Engineer: The target is bacterial phosphopantetheine adenylyltransferase: MSRTAVYPGTFDPPTLGHMDIIGRAASMFDRLVVGVFTNSAKSPLFSIEERLAIMERETSGLNGRIEVRSAKGLLVDFAASVGAVTIVRGLRNASDFDYEAQMAGINGQLAPDIDTIFLVAEPRLQPISSTLVRDIARGGGSVAAFVTPAVAAELQSRLGA

The starting minibinder is: MTAEEITEVYKRLTEKYPDYYLVEINLSNKGPVTFVFRYKDESGDEIIAHVTKDGEEYVIRRR

Folding the sequences together gives this model.
Amino acid sequence: MSRTAVYPGTFDPPTLGHMDIIGRAASMFDRLVVGVFTNSAKSPLFSIEERLAIMERETSGLNGRIEVRSAKGLLVDFAASVGAVTIVRGLRNASDFDYEAQMAGINGQLAPDIDTIFLVAEPRLQPISSTLVRDIARGGGSVAAFVTPAVAAELQSRLGA
Amino acid sequence: MTAEEITEVYKRLTEKYPDYYLVEINLSNKGPVTFVFRYKDESGDEIIAHVTKDGEEYVIRRR
Repeated sequence: MSRTAVYPGTFDPPTLGHMDIIGRAASMFDRLVVGVFTNSAKSPLFSIEERLAIMERETSGLNGRIEVRSAKGLLVDFAASVGAVTIVRGLRNASDFDYEAQMAGINGQLAPDIDTIFLVAEPRLQPISSTLVRDIARGGGSVAAFVTPAVAAELQSRLGA
Repeated sequence: MTAEEITEVYKRLTEKYPDYYLVEINLSNKGPVTFVFRYKDESGDEIIAHVTKDGEEYVIRRR
């Protein structure tokens, strides 16, 4: 039985923490769908089209069957639409867990046949958030420790003068 | 299990195994919740805790 998982995120931009989770999830399932969610509440640094292109490039070198798709609406509806049996969520630290556990409980009520798995980033990657990356880049700092070289170049191109 | 119960188990296990770090939580809607901890070194030593809906805990050590 082929098992599909979804990994949702905004990926604005993707971080090494995201890539760690994607690589691990791709090894655990027959198919991983990376769902790039449109964030209507905030102005993204990269457009949805740019984030899709970035994610397609960044995942192309990883082992496994990985698809990148734009997503919107309820996560459980997106997961069902691609035939997923599992939602993968990343955890960076303990403070994220209360919120993520609550959301997983709600998703389990909405879609009892779709399980949730949390993957915790390696300790060295845990402080890395897209918000932190954007803040450092806007301030002129190096993000080389937090993103791939290609993503660092994209940030420099977008934010450099 | 409720989100509150899952959070309490997470905190308790993290305190119980301070030289391990959490790498995975599997929230099965139909089976036990599973927590996987890995030792901080590169040994590959893991602790796997299965927690049933009745609150029973089964712990396996895996290298």

Analyst: All structures and binding outcomes here are computer predictions, not measurements.

Engineer: The first trial makes A3E, L22R and N29D in the binder. A3 touches target A101 and Q102, L22 touches target V120, and N29 hydrogen-bonds to target P112, I114 and D115. What happens?

Analyst: It is predicted to bind far worse, with no reliable pose, so the starting design remains the template, the best so far. Aspartate cannot donate asparagine's side-chain hydrogen bonds, though any of the new charges could be responsible.

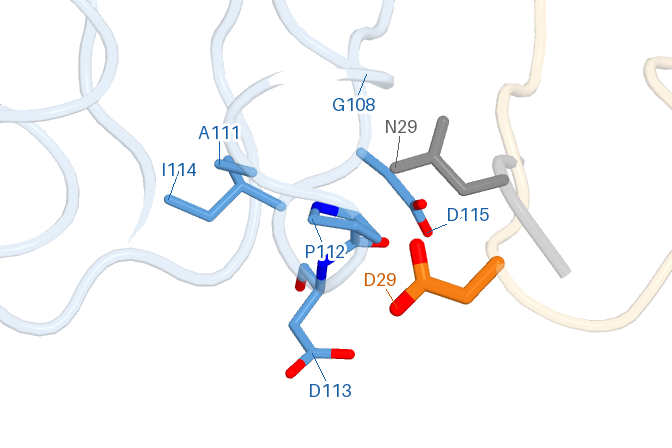
N29D overlaid on the earlier pose near target P112, I114 and D115, with the old side chain gray, the new one orange and target residues blue. Here and below, any dashes link polar atoms that lie close in one sampled model; the discussion ignores those that don't recur across predictions.

Engineer: What about I25F with S28N? On the first strand, I25 contacts target F97 and F118, while loop residue S28 grazes target D115.

Analyst: Predicted binding is worse, and the binder's placement is uncertain. Phenylalanine may crowd the target's aromatic rings, but its effect isn't isolated.

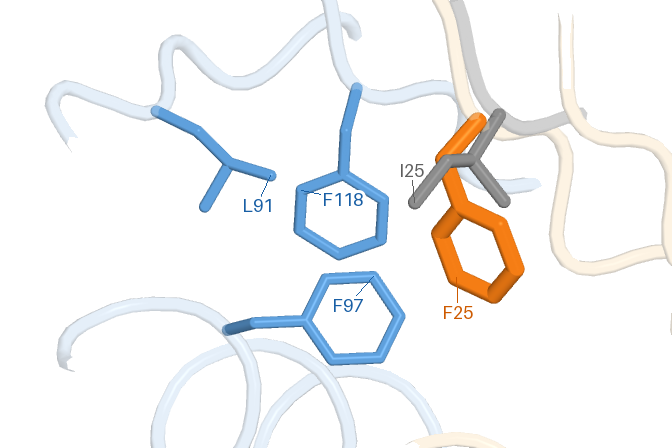
I25F beside target L91, F97 and F118.

Engineer: And A3F with E24W? Helical A3 meets target A101 and Q102, and strand residue E24 rests on target L119.

Analyst: The pair is predicted to be very damaging. No dependable pose emerges, so excess bulk at either site is only a guess.

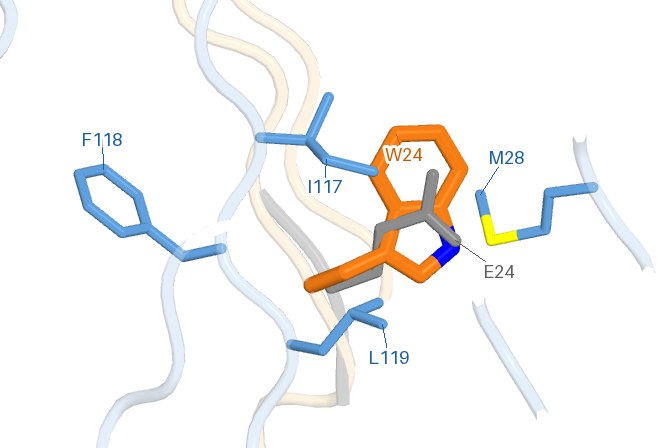
E24W near target M28, I117 and L119.

Engineer: I6A, T7A and Y10F all change first-helix residues that lie against target F97. How do they fare?

Analyst: They are predicted to bind worse, without a settled pose. Trimming these side chains probably leaves that ring less well covered.

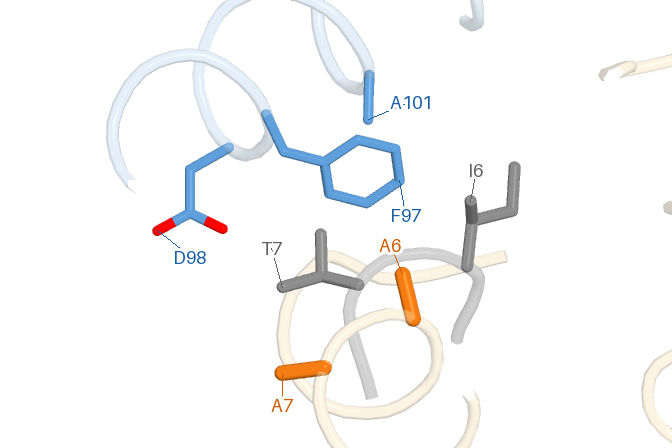
I6A and T7A near target F97, D98 and A101.

Engineer: Next come Y10M, I25M and K30V. Y10 and I25 touch target F97, I25 also meets target F118, and loop residue K30 forms a salt bridge with target D113.

Analyst: This set is predicted to be damaging, and its contacts are unclear. Flexible methionines may fit less snugly, and valine has no charge, but I can't separate those effects.

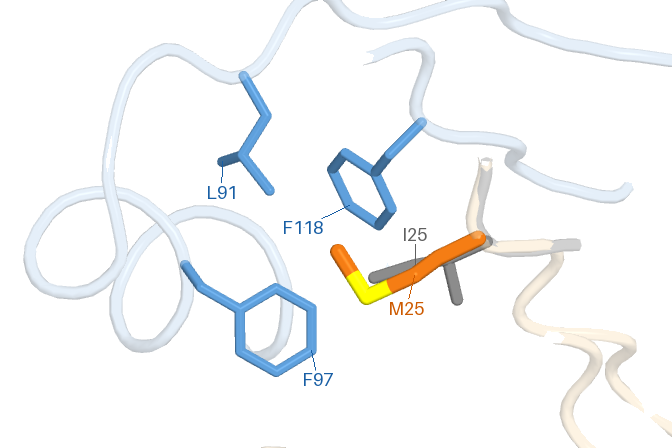
I25M beside target L91, F97 and F118.

Engineer: Suppose T7V accompanies N29D. T7 contacts target F97, and N29 hydrogen-bonds to target P112, I114 and D115.

Analyst: Predicted binding is far worse, with no trustworthy pose. Both trials containing N29D fare badly, which suggests that a negative charge is unwelcome among backbone carbonyls and aspartates, although neither tests it alone.

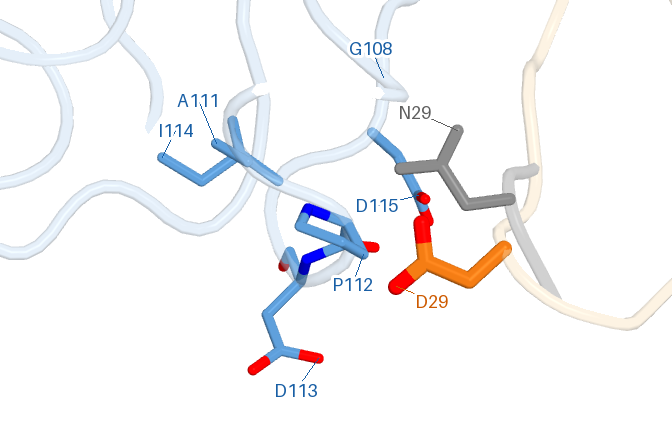
N29D overlaid on the earlier pose near target P112, D113, I114 and D115.

Engineer: What does S28P do alone, where serine just brushes target D115?

Analyst: It is predicted to be tolerated, and the template stays. Proline grazes target D115 and T116, while binder K30 loses its salt bridge to target D113, so that bridge seems dispensable.

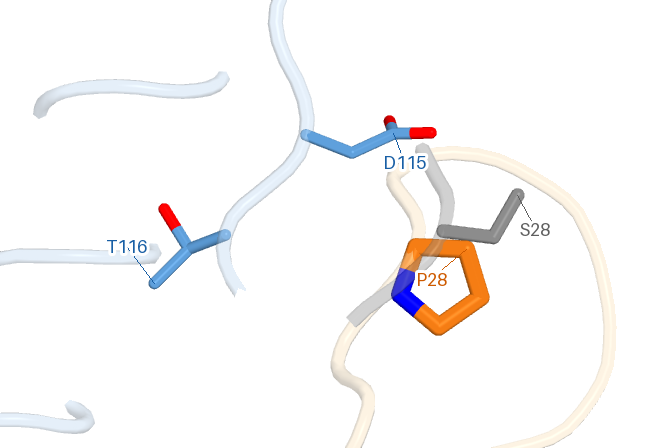
S28P beside target D115 and T116.

Engineer: And I6L, at a helix position touching target F97?

Analyst: It is predicted to bind better and becomes the template. Leucine keeps that contact and also reaches target A101. Branching farther from the backbone probably suits both the helix and this nonpolar patch.

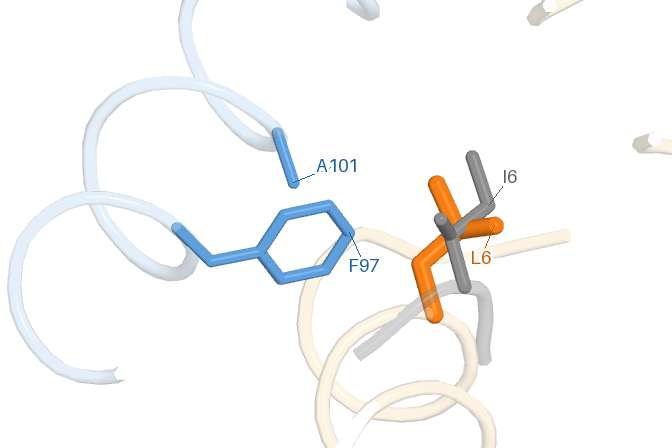
I6L beside target F97 and A101.

Engineer: In this template, strand residue E24 lies against target I117 and L119. What does E24Q do?

Analyst: The edit is predicted to be advantageous and is carried forward. Glutamine keeps only the contact with target L119, so extra packing doesn't explain it. Removing a charge beside hydrophobic residues may lower the cost of shedding water.

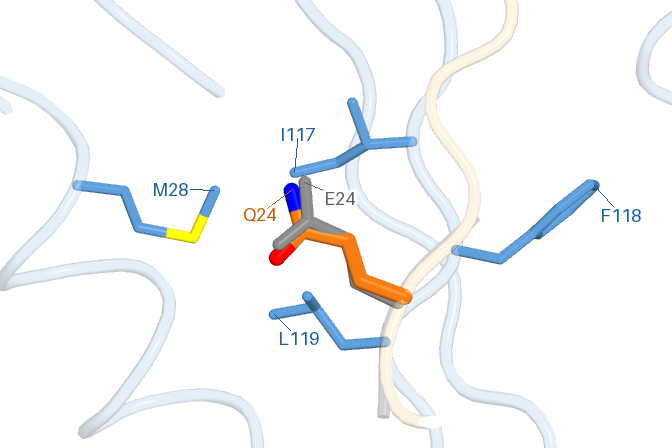
E24Q near target M28, I117 and L119.

Engineer: Next is L27S. This strand leucine touches target T116 and F118, and its backbone hydrogen-bonds to that of T116.

Analyst: The variant is predicted to bind far worse. The backbone bond survives, but the packing disappears, and binder N29 loses a hydrogen bond to target D115. Strand pairing apparently needs support from a nonpolar side chain here.

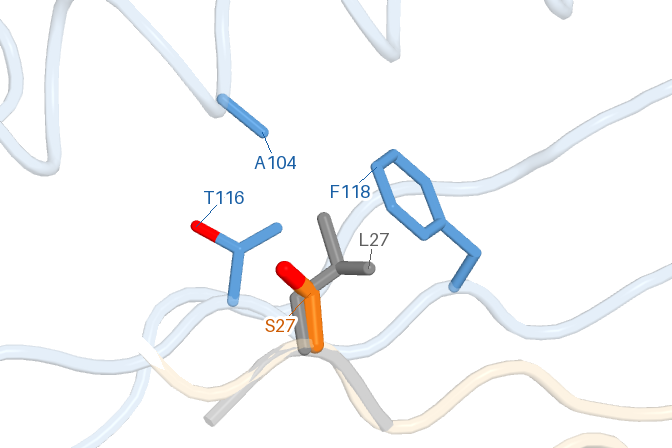
L27S near target A104, T116 and F118.

Engineer: How about Q24W, where glutamine rests on target L119?

Analyst: That is predicted to be damaging. Tryptophan still touches target L119, but binder L6 loses target A101 and binder L27 stops packing against target T116. The large ring may nudge the binder out of position.

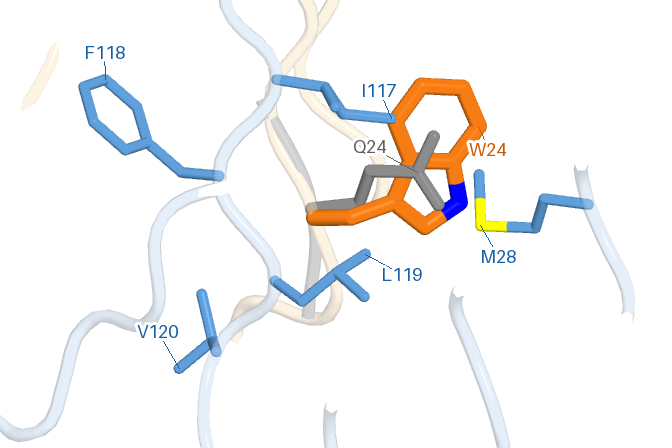
Q24W near target M28, I117, L119 and V120.

Engineer: Now take L27V, S28K and N29K. L27 contacts target T116 and F118, S28 skims target D115, and N29 hydrogen-bonds to target P112, I114 and D115.

Analyst: Together they are predicted to bind far worse. Valine retains leucine's partners, K28 touches target D115, and K29 forms a salt bridge with it. However, the hydrogen bonds to target P112 and I114 vanish, as does binder K30's bridge. A favorable charge probably can't replace asparagine's precise bonding, though the other edits may contribute.

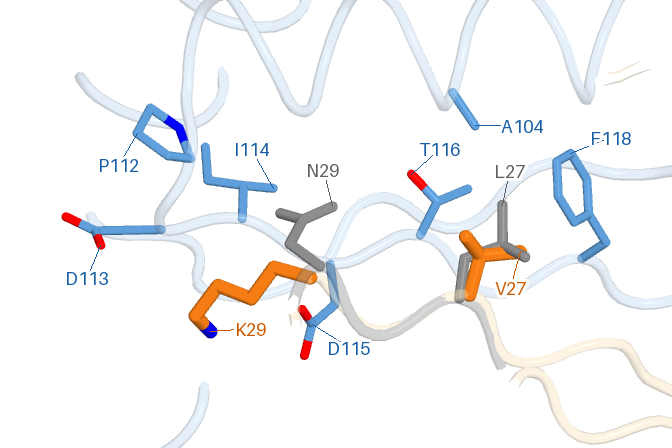
N29K and L27V near target P112, I114, D115, T116 and F118.

Engineer: What about L27P, where leucine pairs with the backbone of target T116 and leans on target F118?

Analyst: It is predicted to be severely damaging, leaving no credible pose. Proline lacks a backbone NH and fits strands poorly, so it likely disrupts the pairing.

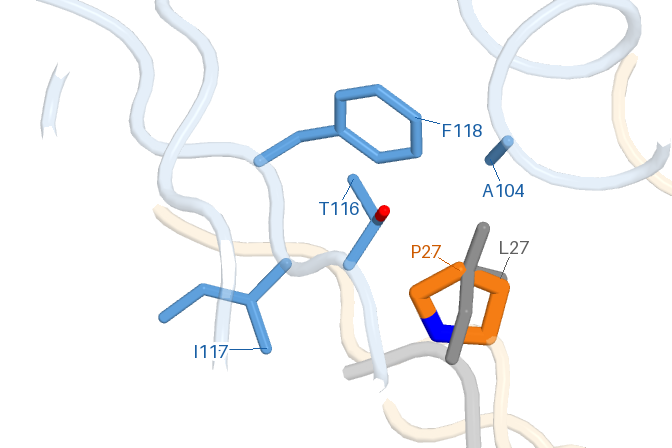
L27P near target A104, T116, I117 and F118.

Engineer: And L6Y, replacing the helix leucine that meets target F97 and A101?

Analyst: Predicted binding is worse. Tyrosine keeps only target F97, binder A3 loses target A101 and Q102, and binder T7 loses target F97. The bigger side chain seems to displace the helix.

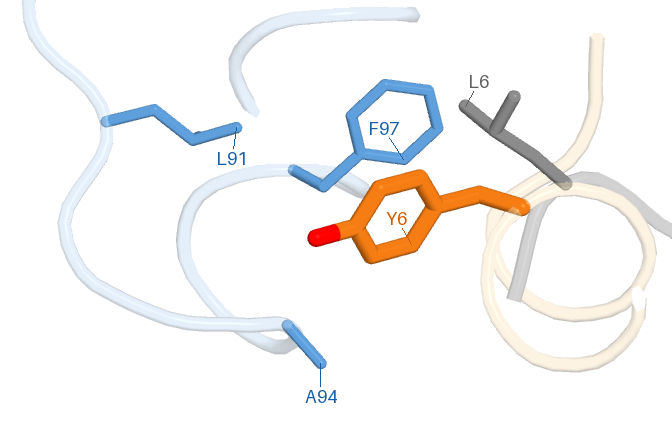
L6Y near target L91, A94 and F97, with the old binder overlaid on the new pose.

Engineer: The next trial pairs L27M with V36I. L27 contacts target T116 and F118, while V36, on the second strand, has no lasting target contact.

Analyst: This is predicted to bind better, and both edits enter the template. Methionine keeps leucine's partners, and I36 still makes no consistent contact. Binder A3 shifts to target F97 and D98, binder K30 gains target P112, and binder T7 loses target F97. Methionine may mold to the surface better, or isoleucine may adjust the binder's own packing.

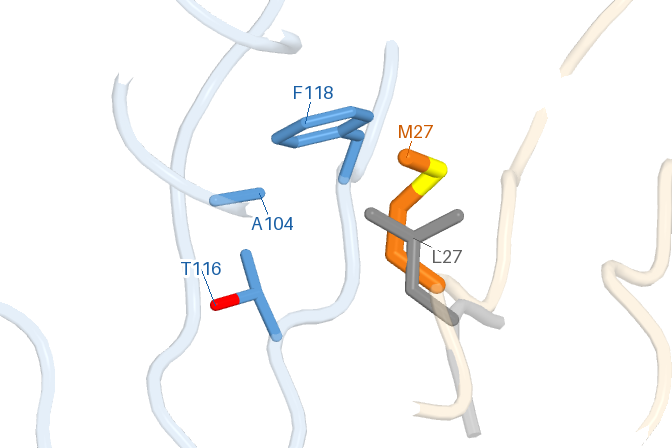
L27M near target A104, T116 and F118.

Engineer: What if Q24H comes with the reversal M27L? Q24 touches target L119, and M27 touches target T116 and F118.

Analyst: The combination is predicted to be very damaging. Histidine adds target M28, leucine keeps methionine's partners, and the shifts at binder A3, T7 and K30 reverse. That hints that methionine drives those shifts, but the contacts don't explain so large a drop, and histidine may share the blame.

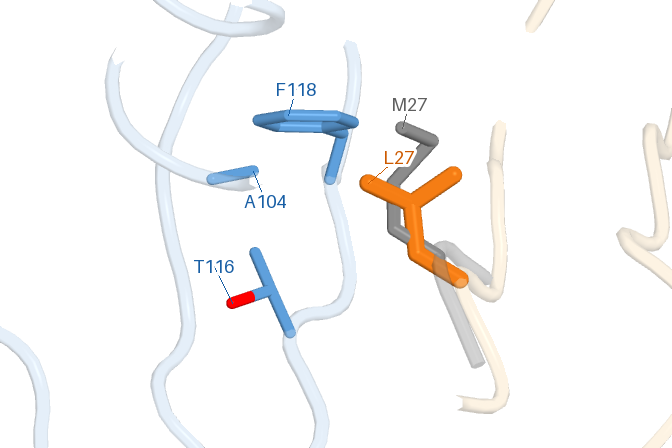
M27L near target A104, T116 and F118.

Engineer: How does K11I fare? That first-helix lysine has no persistent target contact.

Analyst: Predicted binding is about the same, so the template is unchanged. Isoleucine reaches target A94 and binder Y21 gains target P123, but these additions apparently count for little.

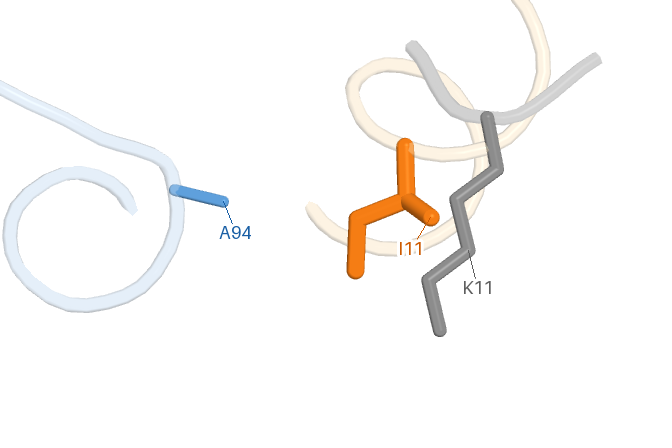
K11I beside target A94.

Engineer: Now combine K11I, S28P and Y39A. S28 lightly touches target D115, while neither K11 nor second-strand Y39 steadily meets the target.

Analyst: The trio is predicted to be advantageous and becomes the template. Binder I11 and T7 reach target A94, proline brushes target D115 and T116, and A39 has no regular partner. Binder A3 returns to target A101 and Q102, while binder M27 loses its packing against target T116. K11I and S28P each look neutral alone, so the gain may come from Y39A or from the combination.

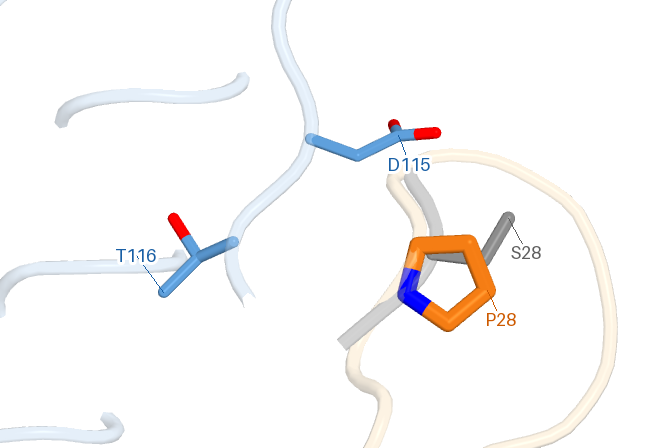
S28P beside target D115 and T116.

Engineer: And I11L, where isoleucine now sits against target A94?

Analyst: It is predicted to be tolerated, with no gain, so the template keeps I11. Leucine also touches target A94, though binder T7 no longer does. This spot seems indifferent to branching.

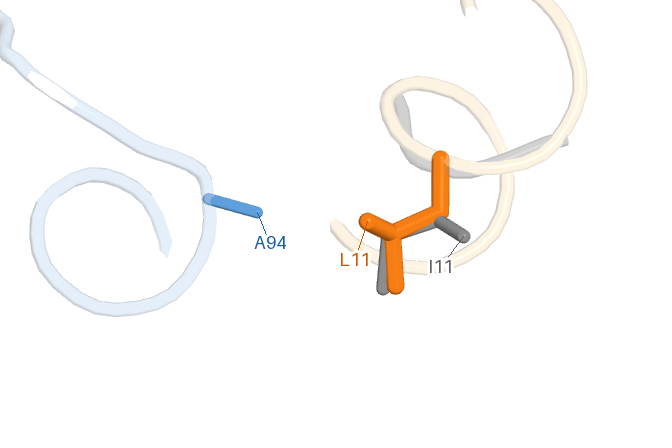
I11L beside target A94.

Engineer: Which design is best overall?

Analyst: It carries I6L, K11I, E24Q, L27M, S28P, V36I and Y39A, and is predicted to bind far better than the start, with a confidently modelled interface: MTAEELTEVYIRLTEKYPDYYLVQINMPNKGPVTFIFRAKDESGDEIIAHVTKDGEEYVIRRR

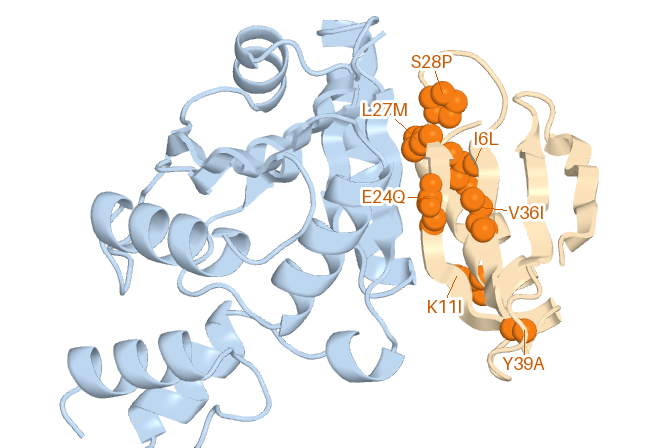
The final complex, with the target pale blue, the binder pale orange and side chains that differ from the start as orange spheres.

Engineer: What does this target want from a binder?

Analyst: The predictions favor a strand whose residues 23, 25 and 27 pair with the backbone of target V120, F118 and T116. Nonpolar side chains support it, with isoleucine at 25 against target F97 and F118, and methionine at 27 against target A101, A104 and F118. Neutral glutamine suits position 24 over target L119, and asparagine at 29 ties the loop to target P112, I114 and D115.

On the binder's helix, they favor leucine at 6 and retain tyrosine at 10 around target F97, with a small alanine at 3. They argue against tyrosine at 6, tryptophan at 24, and serine or proline at 27. Charged replacements at 29 also look worth avoiding, although that evidence comes only from combined edits.